# Edits to a nanobody directed at a streptococcal sugar O-acetyltransferase

The target was a sugar O-acetyltransferase from an unclassified Streptococcus.

Target sequence: MTSEREKMLAGQLYYAGDAELVALRDQARLYRQQVNQEMDGTKRSELMKEWLGSTGENVYVETPVTLDYGCHVHVGENFYANFGWMVLDTCPVTIGKNAMLGPNVQFYTTLHPLKAMERIAGPEYGASITICIFSR

Starting nanobody, numbered sequentially along the chain: QVQLQESGGGLVQPGGSLRLSCAASGSTFSIIFMGWYRQAPGKQRELVAAILRRGIINYADSVKGRFTISRDNAKNTVYLQMNSLKPEDTAVYYCTAYSKADSKDYWGQGTQVTVSS

Computed backbone of the complex, before any changes:
């Protein structure tokens, strides 16, 4: 039986009200609150490394940060994001090494159905985003 | 994998107290979040209290000042002390833990808390 989370990550129609998905977003809201009120950059970076799905050792993010899940965001080594970083990571977002995001960079993997009947029933879907940053 | 064992539920009168326990076993080294949800009949499951690996704690507004979450890291166990219980607190209480290595939530079977005269 395919879970709603499996459907979501695969870019299929899914129900966002599923208990597993609600719990993952609850966790993300707690991390978002803690990250956005943490003024110590070292402590904030440790929170980000815990929250994101995967990272390298050096991660630094200016606040505010808004991730729908966070656990579906994967960044490479030496990641920097300026203030206003926002991700709807319904599908995975993968960013390569040495990425430096400017202010207010936003990634949207979430889509809504175009047909009225699917929209009324409440399902959503998305597509993954991969950003490749190559360095020596 | 992670297994969660809840205990401590039961029947209590309004104004009473209960202490729930949730012991985690298995591959517990990567648990970064533990918490308690509750679900009353006909209602959605809601977050009651949570504790992050770094010790940061959060409570639902409806339980602030009455409930206390705590953790024994040596035993991989979280506790929910529930004081000044009200009939509105009646629900099945579920323990949850998120494993970063597994990228997955684990859930207990639930323990019934009933607050009634």
């Amino acid at each position: 039986m395919t879970s709603e989370r499996e459907k979501m990550l695969a870019g299929q129609l899914y129900y966002a009200g599923d208990a597993e998905l609600v719990a993952l977003r609850d966790q993300a809201r707690l991390y978002r609150q803690q990250v956005n009120q943490e003024m110590d950059g070292t402590k904030r970076s440790e929170l980000m490394k815990e929250w994101l799905g995967s990272t390298g050792e050096n991660v630094y993010v200016e606040t505010p940060v808004t991730l729908d899940y966070g656990c579906h965001v994967h960044v490479g080594e030496n990641f920097y994001a300026n203030f206003g970083w926002m991700v709807l990571d319904t599908c995975p977002v993968t960013i390569g090494k040495n990425a430096m995001l400017g202010p207010n960079v936003q990634f949207y993997t979430t889509l809504h159905p175009l047909k009225a009947m699917e929209r009324i029933a409440g399902p959503e879907y998305g597509a993954s985003i991969t950003i490749c940053i190559f360095s020596r | 994998q992670v297994q969660l064992q809840e205990s401590g539920g039961g029947l209590v009168q309004p104004g009473g107290s209960l202490r729930l326990s949730c012991a985690a076993s298995g591959s517990t080294f990567s648990i970064i979040f533990m918490g308690w949800y509750r679900q009353a009949p006909g209602k959605q499951r809601e977050l009651v209290a949570a504790i992050l690996r770094r010790g940061i704690i959060n409570y639902a507004d409806s339980v602030k000042g009455r409930f206390t979450i705590s953790r024994d890291n040596a035993k991989n166990t979280v506790y929910l002390q529930m004081n000044s219980l009200k009939p509105e607190d009646t629900a099945v209480y579920y323990c949850t833990a998120y494993s970063k290595a597994d990228s997955k939530d684990y859930w207990g079977q639930g323990t019934q808390v009933t607050v009634s005269s």

All structures and outcomes reported here were computed with a structural model, and none was verified by measurement.

## Arg53Ser

The first candidate shortened binder Arg53, a CDR2 residue that formed a salt bridge with target Glu50. Computed binding was essentially unchanged, and the edit was not kept. Serine made a hydrogen bond to the same glutamate, which suggested that a neutral polar partner could stand in for the charge.

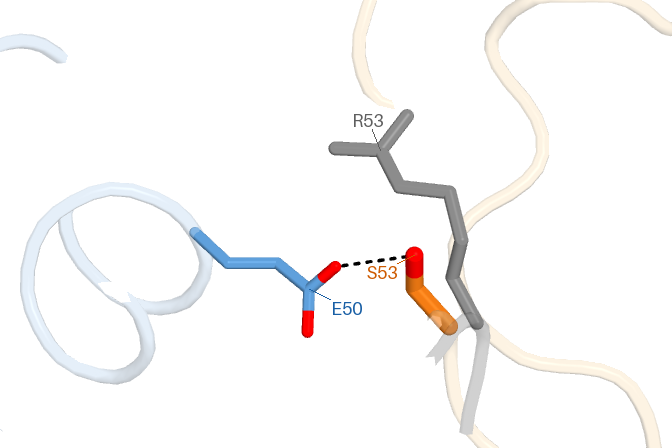
Arg53Ser beside target Glu50, with the old side chain in gray, the new one in orange and the target in blue. Here and below, any dashes link polar atoms that lie close in one sampled model; the description keeps to bonds found in a majority of the models.

## Tyr98Arg

In CDR3, binder Tyr98 lay against target Leu24 and Gln27. Its replacement by arginine was predicted to diminish binding. Arginine hydrogen-bonded to Gln27 and reached target Cys71 but gave up Leu24, so the new contacts probably did not repay the loss of hydrophobic packing.

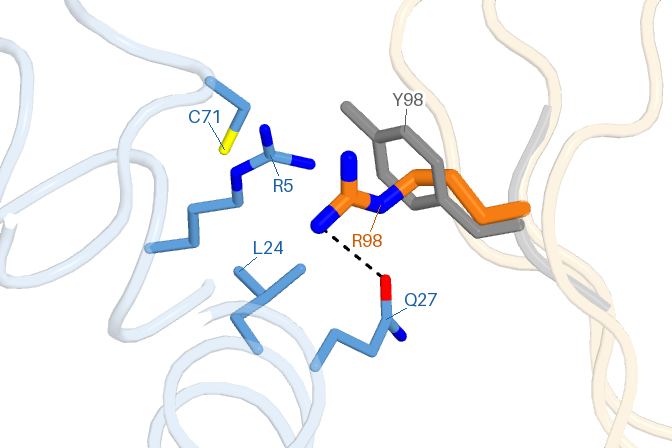
Tyr98Arg with target Arg5, Leu24, Gln27 and Cys71.

## Phe33Gln

This candidate put glutamine in place of binder Phe33, whose ring extended from CDR1 onto target Gln27 and Leu30. Computed binding went down sharply. Glutamine kept only the Gln27 contact, and binder Asp105 lost its hydrogen bond to that residue. Binder Ile32 and Leu52 gained packing on target Tyr31 and Leu30, respectively, but this apparently could not replace the ring.

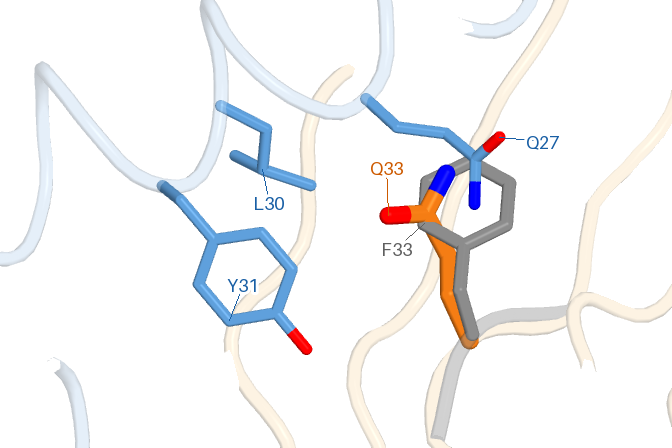
Phe33Gln with target Gln27, Leu30 and Tyr31.

## Phe33Ser

Binder Phe33, resting on target Gln27 and Leu30, was next changed to serine. The candidate was inferior by the score. Serine hydrogen-bonded to Gln27 but left Leu30 to binder Leu52 and Ile56, and the bond from binder Asp105 was again lost. Partial compensation may explain why removing the ring cost less here than with glutamine.

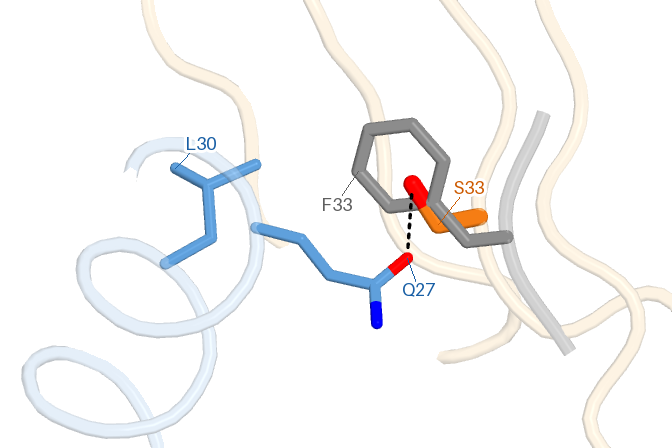
Phe33Ser with target Gln27 and Leu30.

## Tyr98Asn

Asparagine replaced binder Tyr98, which covered target Leu24 and Gln27. The edit was computed to be unfavorable, leaving the starting design as the parent sequence. Like arginine, asparagine gained a hydrogen bond to Gln27 and lost Leu24, again pointing to the value of a nonpolar surface against that leucine.

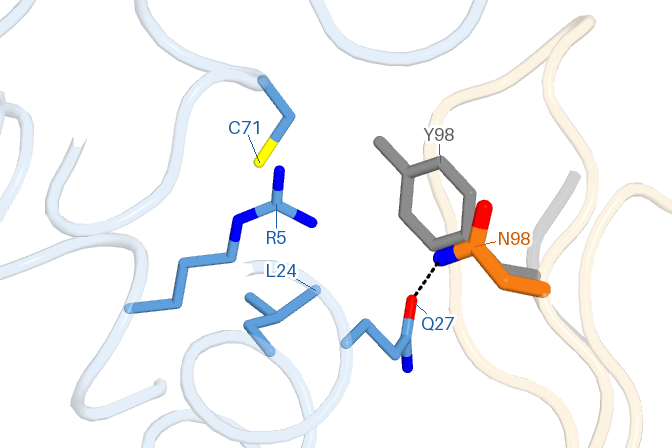
Tyr98Asn with target Arg5, Leu24, Gln27 and Cys71.

## Phe33Tyr

This edit added a hydroxyl to binder Phe33, the ring contacting target Gln27 and Leu30. It was predicted to boost binding, and the candidate became the parent sequence.

Tyrosine preserved both contacts. Binder Ile32 gained packing against target Tyr31, binder Leu52 met target Leu30, and framework Gln44 hydrogen-bonded to target Tyr15, although binder Asp105 lost its bond to Gln27. The benefit may have come from these adjustments around an intact ring, since the hydroxyl had no evident partner.

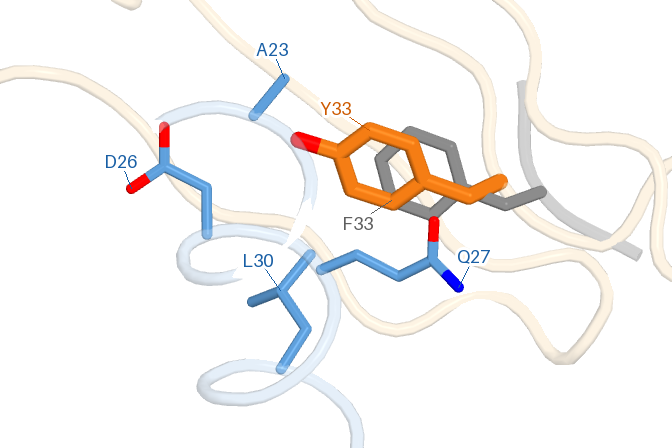
Phe33Tyr with target Ala23, Asp26, Gln27 and Leu30.

## Ile32Val

Binder Ile32 in CDR1 touched target Tyr31 and Glu50 before being trimmed to valine. The score did not distinguish this candidate from the parent sequence, and isoleucine stayed. Valine retained only Glu50, implying that the contact with Tyr31 from this position contributed little.

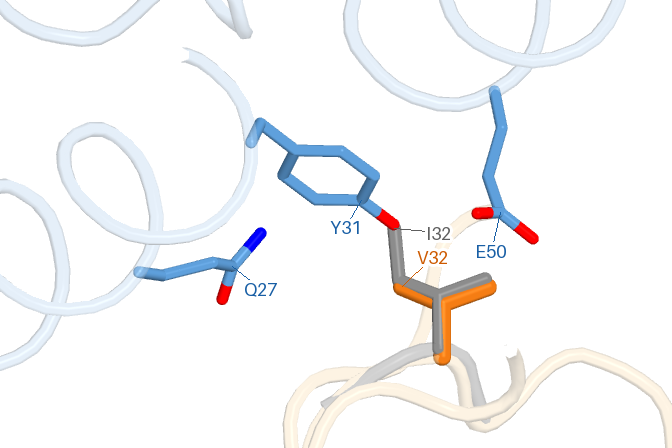
Ile32Val with target Gln27, Tyr31 and Glu50.

## Lys100Tyr

Tyrosine was substituted for binder Lys100, a CDR3 residue that hydrogen-bonded to the backbone of target Lys49, Glu50, Leu52 and Gly53. The result was expected to be a much weaker binder. It could not be placed reliably on the target, so its contacts were unknown. A lysine amino group suits the exposed carbonyls at the end of a helix, and a bulky phenol probably could not reproduce that arrangement.

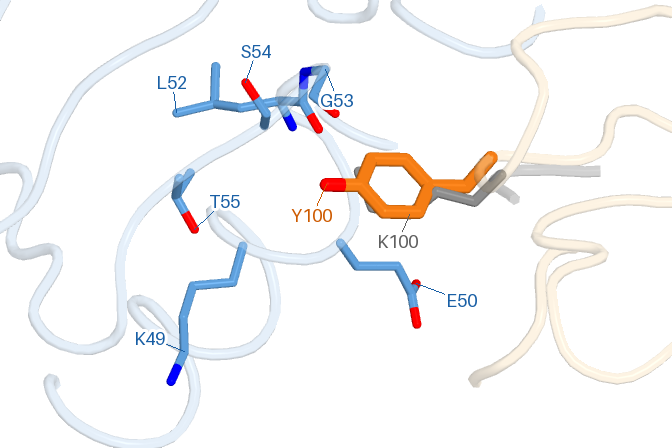
Lys100Tyr laid onto the parent's pose, with target Lys49, Glu50, Leu52 and Gly53.

## Arg54Leu

In CDR2, binder Arg54 leaned on target Leu47 and formed a salt bridge with target Glu50. With leucine in its place, computed binding went down. Leucine only grazed Leu47, and both the salt bridge and the bond from binder Gln44 to target Tyr15 disappeared. Some packing was gained elsewhere, but a shorter, uncharged side chain seemed poorly matched to this acidic patch.

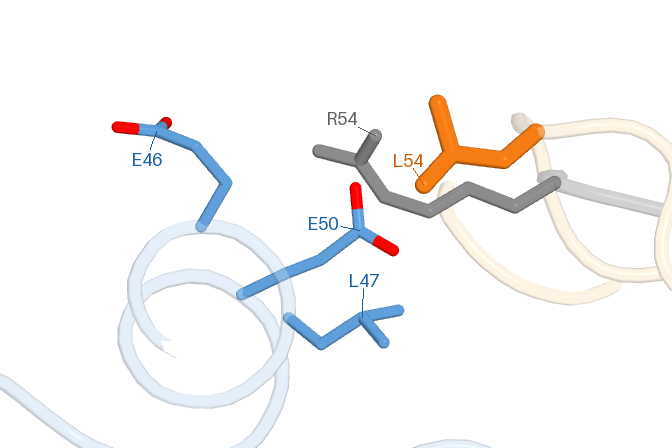
Arg54Leu with target Glu46, Leu47 and Glu50.

## Ile56Lys

This candidate introduced lysine at binder Ile56, which sat in CDR2 against target Gln33 and Gln34. It was far inferior by the score. No dependable model of the complex emerged, so contacts could not explain the result. A long, charged side chain may have been hard to accommodate so near the target helix.

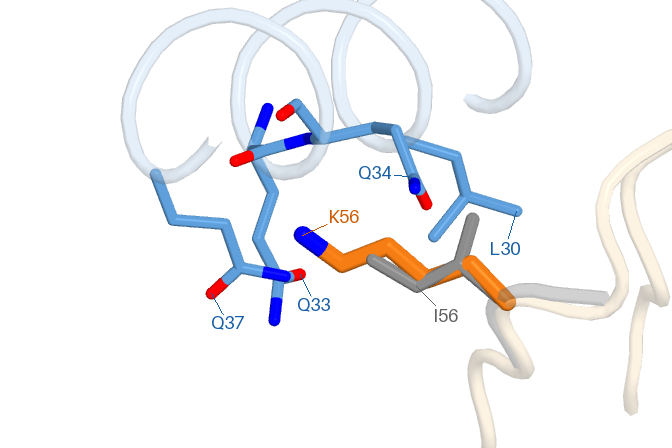
Ile56Lys laid onto the parent's pose, with target Leu30, Gln33, Gln34 and Gln37.

## Arg54Lys

Lysine replaced binder Arg54, the partner of target Leu47 and Glu50. The edit was computed to be neutral, and arginine was retained. Lysine kept the Leu47 packing without the salt bridge, while binder Asp105 gained contact with target Leu24. Taken with the leucine result, this suggested that length and positive charge mattered more than one particular ion pair.

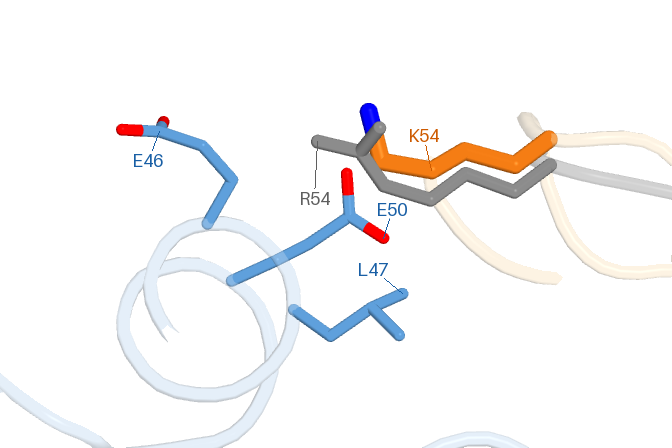
Arg54Lys with target Glu46, Leu47 and Glu50.

## Ile56Gly

A change to glycine removed the side chain of binder Ile56, which had contacted target Gln33 and Gln34. Computed binding went up, and the edit joined Phe33Tyr in the parent sequence.

Glycine merely brushed target Leu30 and Gln34, but nearby binder Arg54 gained a salt bridge to target Glu46 and packing against Glu50. Framework Arg45 lost contact with target Ala19. Reduced bulk may have let CDR2 settle more comfortably against the target.

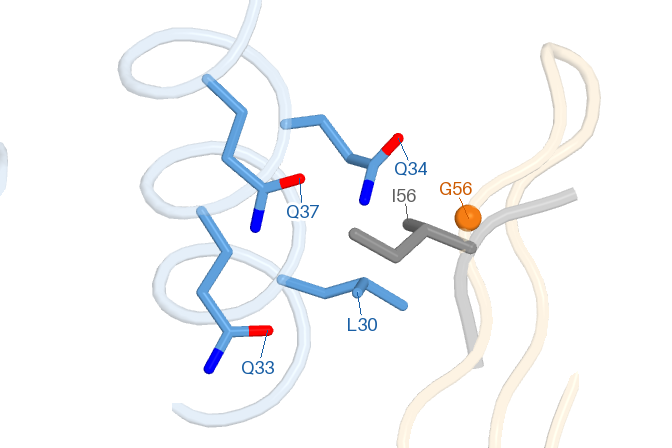
Ile56Gly with target Leu30, Gln33, Gln34 and Gln37.

## Tyr98Phe

This edit removed the hydroxyl from binder Tyr98, still lying on target Leu24 and Gln27. Predicted binding held steady, and the parent sequence kept tyrosine. Phenylalanine preserved both contacts, unlike arginine and asparagine, so the ring appeared to be the useful part of the residue.

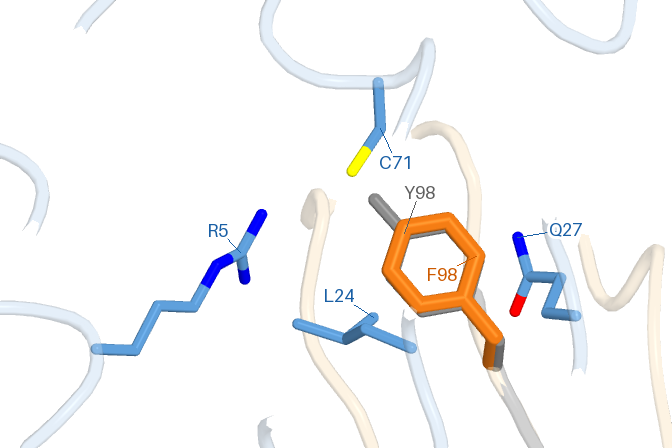
Tyr98Phe with target Arg5, Leu24, Gln27 and Cys71.

## Asp105Val

Binder Asp105 in CDR3 now touched target Leu24 and lay near the similarly charged target Glu20. The candidate with valine there was superior by the score and became the parent sequence.

Valine packed against both residues, and framework Trp107 gained contact with target Ala19. The edit probably relieved charge repulsion while offering Leu24 a nonpolar neighbor. Aspartate had already lost its hydrogen bond to target Gln27, so little may have been sacrificed.

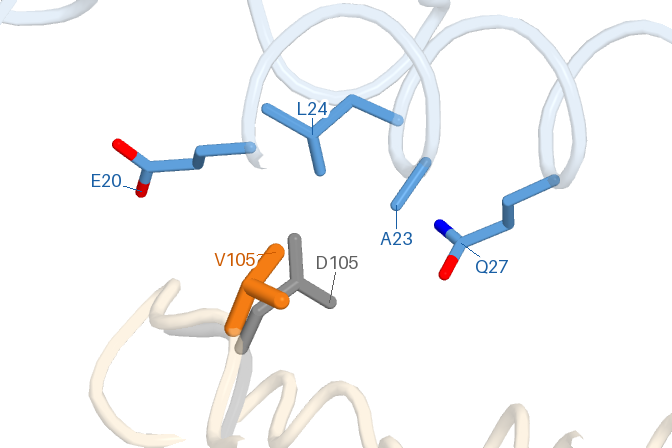
Asp105Val with target Glu20, Ala23, Leu24 and Gln27.

## Gly56Ala

A methyl group was added at binder Gly56, which made only marginal contact with target Leu30 and Gln34. The candidate was expected to bind about as well as the parent sequence and was not adopted. Alanine packed against both residues, but binder Arg54 lost its salt bridge to target Glu46, and the two effects may have cancelled.

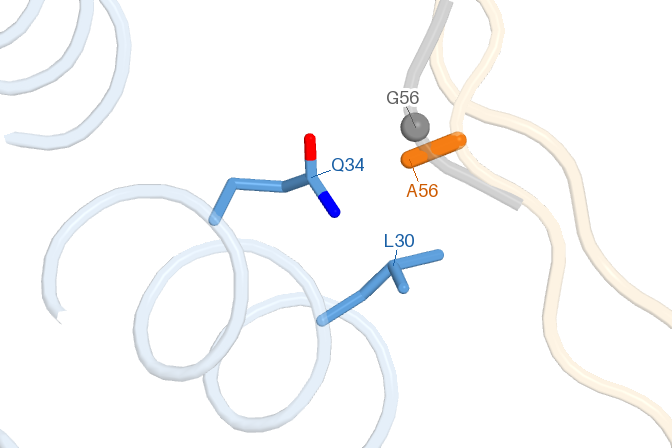
Gly56Ala with target Leu30 and Gln34.

## Ile57Tyr

Binder Ile57 in CDR2, which skimmed target Leu30, Gln33 and Gln34, was enlarged to tyrosine. Computed binding scarcely moved, and isoleucine remained. Binder Tyr33 regained packing on target Leu30, but the new tyrosine stayed just as peripheral as isoleucine, which probably explained the tolerance.

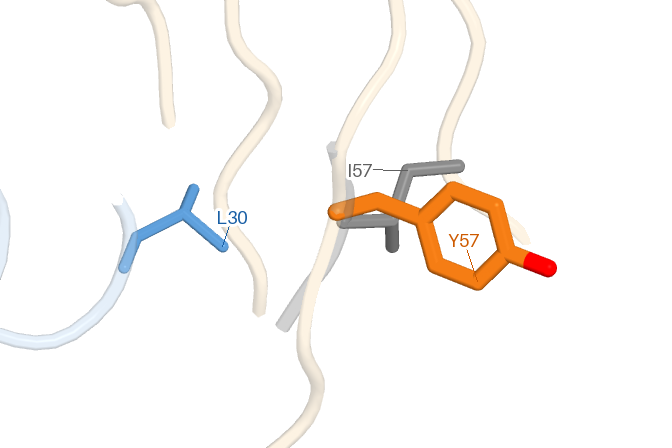
Ile57Tyr with target Leu30.

## Tyr33Phe

Binder Tyr33, which in this parent sequence rested on target Gln27, was returned to phenylalanine. The two were comparable by the score, and tyrosine was kept. Phenylalanine contacted target Asp26 and Gln27. The earlier advantage of tyrosine thus seemed to depend on the surrounding sequence, with the aromatic ring the more consistent requirement.

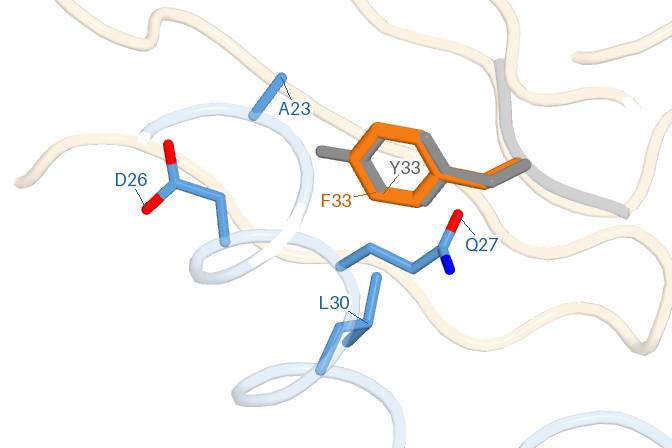
Tyr33Phe with target Ala23, Asp26, Gln27 and Leu30.

## Val105Leu

Leucine replaced binder Val105, which lay against target Glu20 and Leu24. No appreciable change in binding was predicted, so valine stayed. Leucine made the same contacts, suggesting that an uncharged, aliphatic character mattered more than exact size.

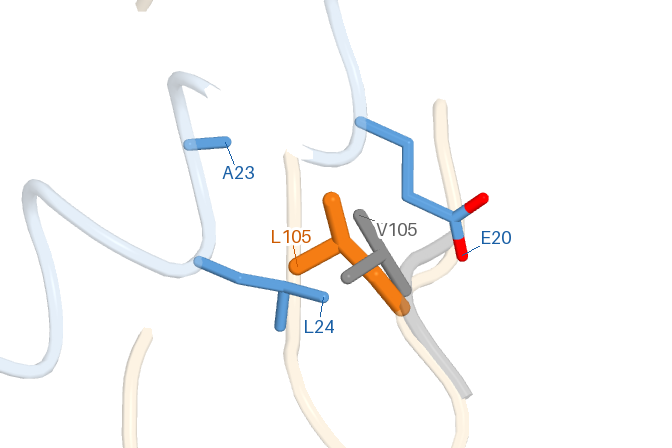
Val105Leu with target Glu20, Ala23 and Leu24.

## Phe33Tyr + Ile56Gly + Asp105Val

The best design carried Phe33Tyr + Ile56Gly + Asp105Val. It was expected to be a much stronger binder than the starting nanobody, and its interface was modelled with confidence.

Final sequence: QVQLQESGGGLVQPGGSLRLSCAASGSTFSIIYMGWYRQAPGKQRELVAAILRRGGINYADSVKGRFTISRDNAKNTVYLQMNSLKPEDTAVYYCTAYSKADSKVYWGQGTQVTVSS

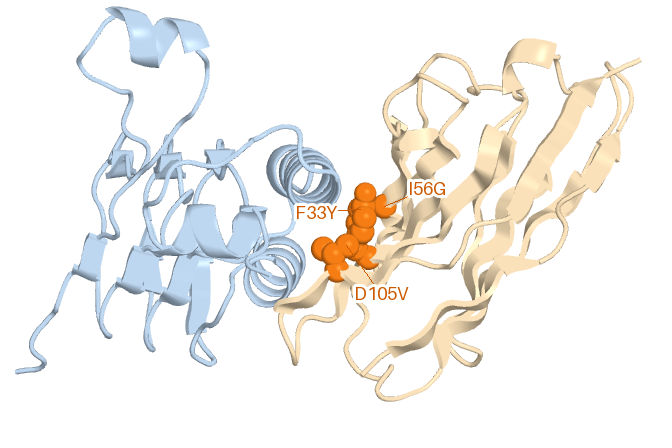
The final complex, with the target in pale blue, the binder in pale orange and the side chains that differ from the start as orange spheres.

## What the predictions favored

The predictions favored aromatic rings at binder positions 33 and 98, against the target helix bearing Leu24, Gln27 and Leu30. Phenylalanine or tyrosine served at either site in the later designs. Nearby, binder position 105 was best filled by valine or leucine, facing target Glu20 and Leu24.

Around target Glu46 to Glu50, the models favored lysine at binder position 100 to engage the backbone, and arginine or lysine at 54. Glycine or alanine was preferred at binder position 56, while 32, 53 and 57 each tolerated the one edit tried. Binder Tyr37, Leu52, Asn58, Ser103 and Trp107 also supported the modelled interface but were never varied.

The choices to avoid, by these predictions, were an acid near target Glu20, leucine at binder position 54, bulk at 56 (especially lysine), tyrosine at 100, and the exchange of either ring at 33 or 98 for a nonaromatic polar side chain, even one that added a hydrogen bond.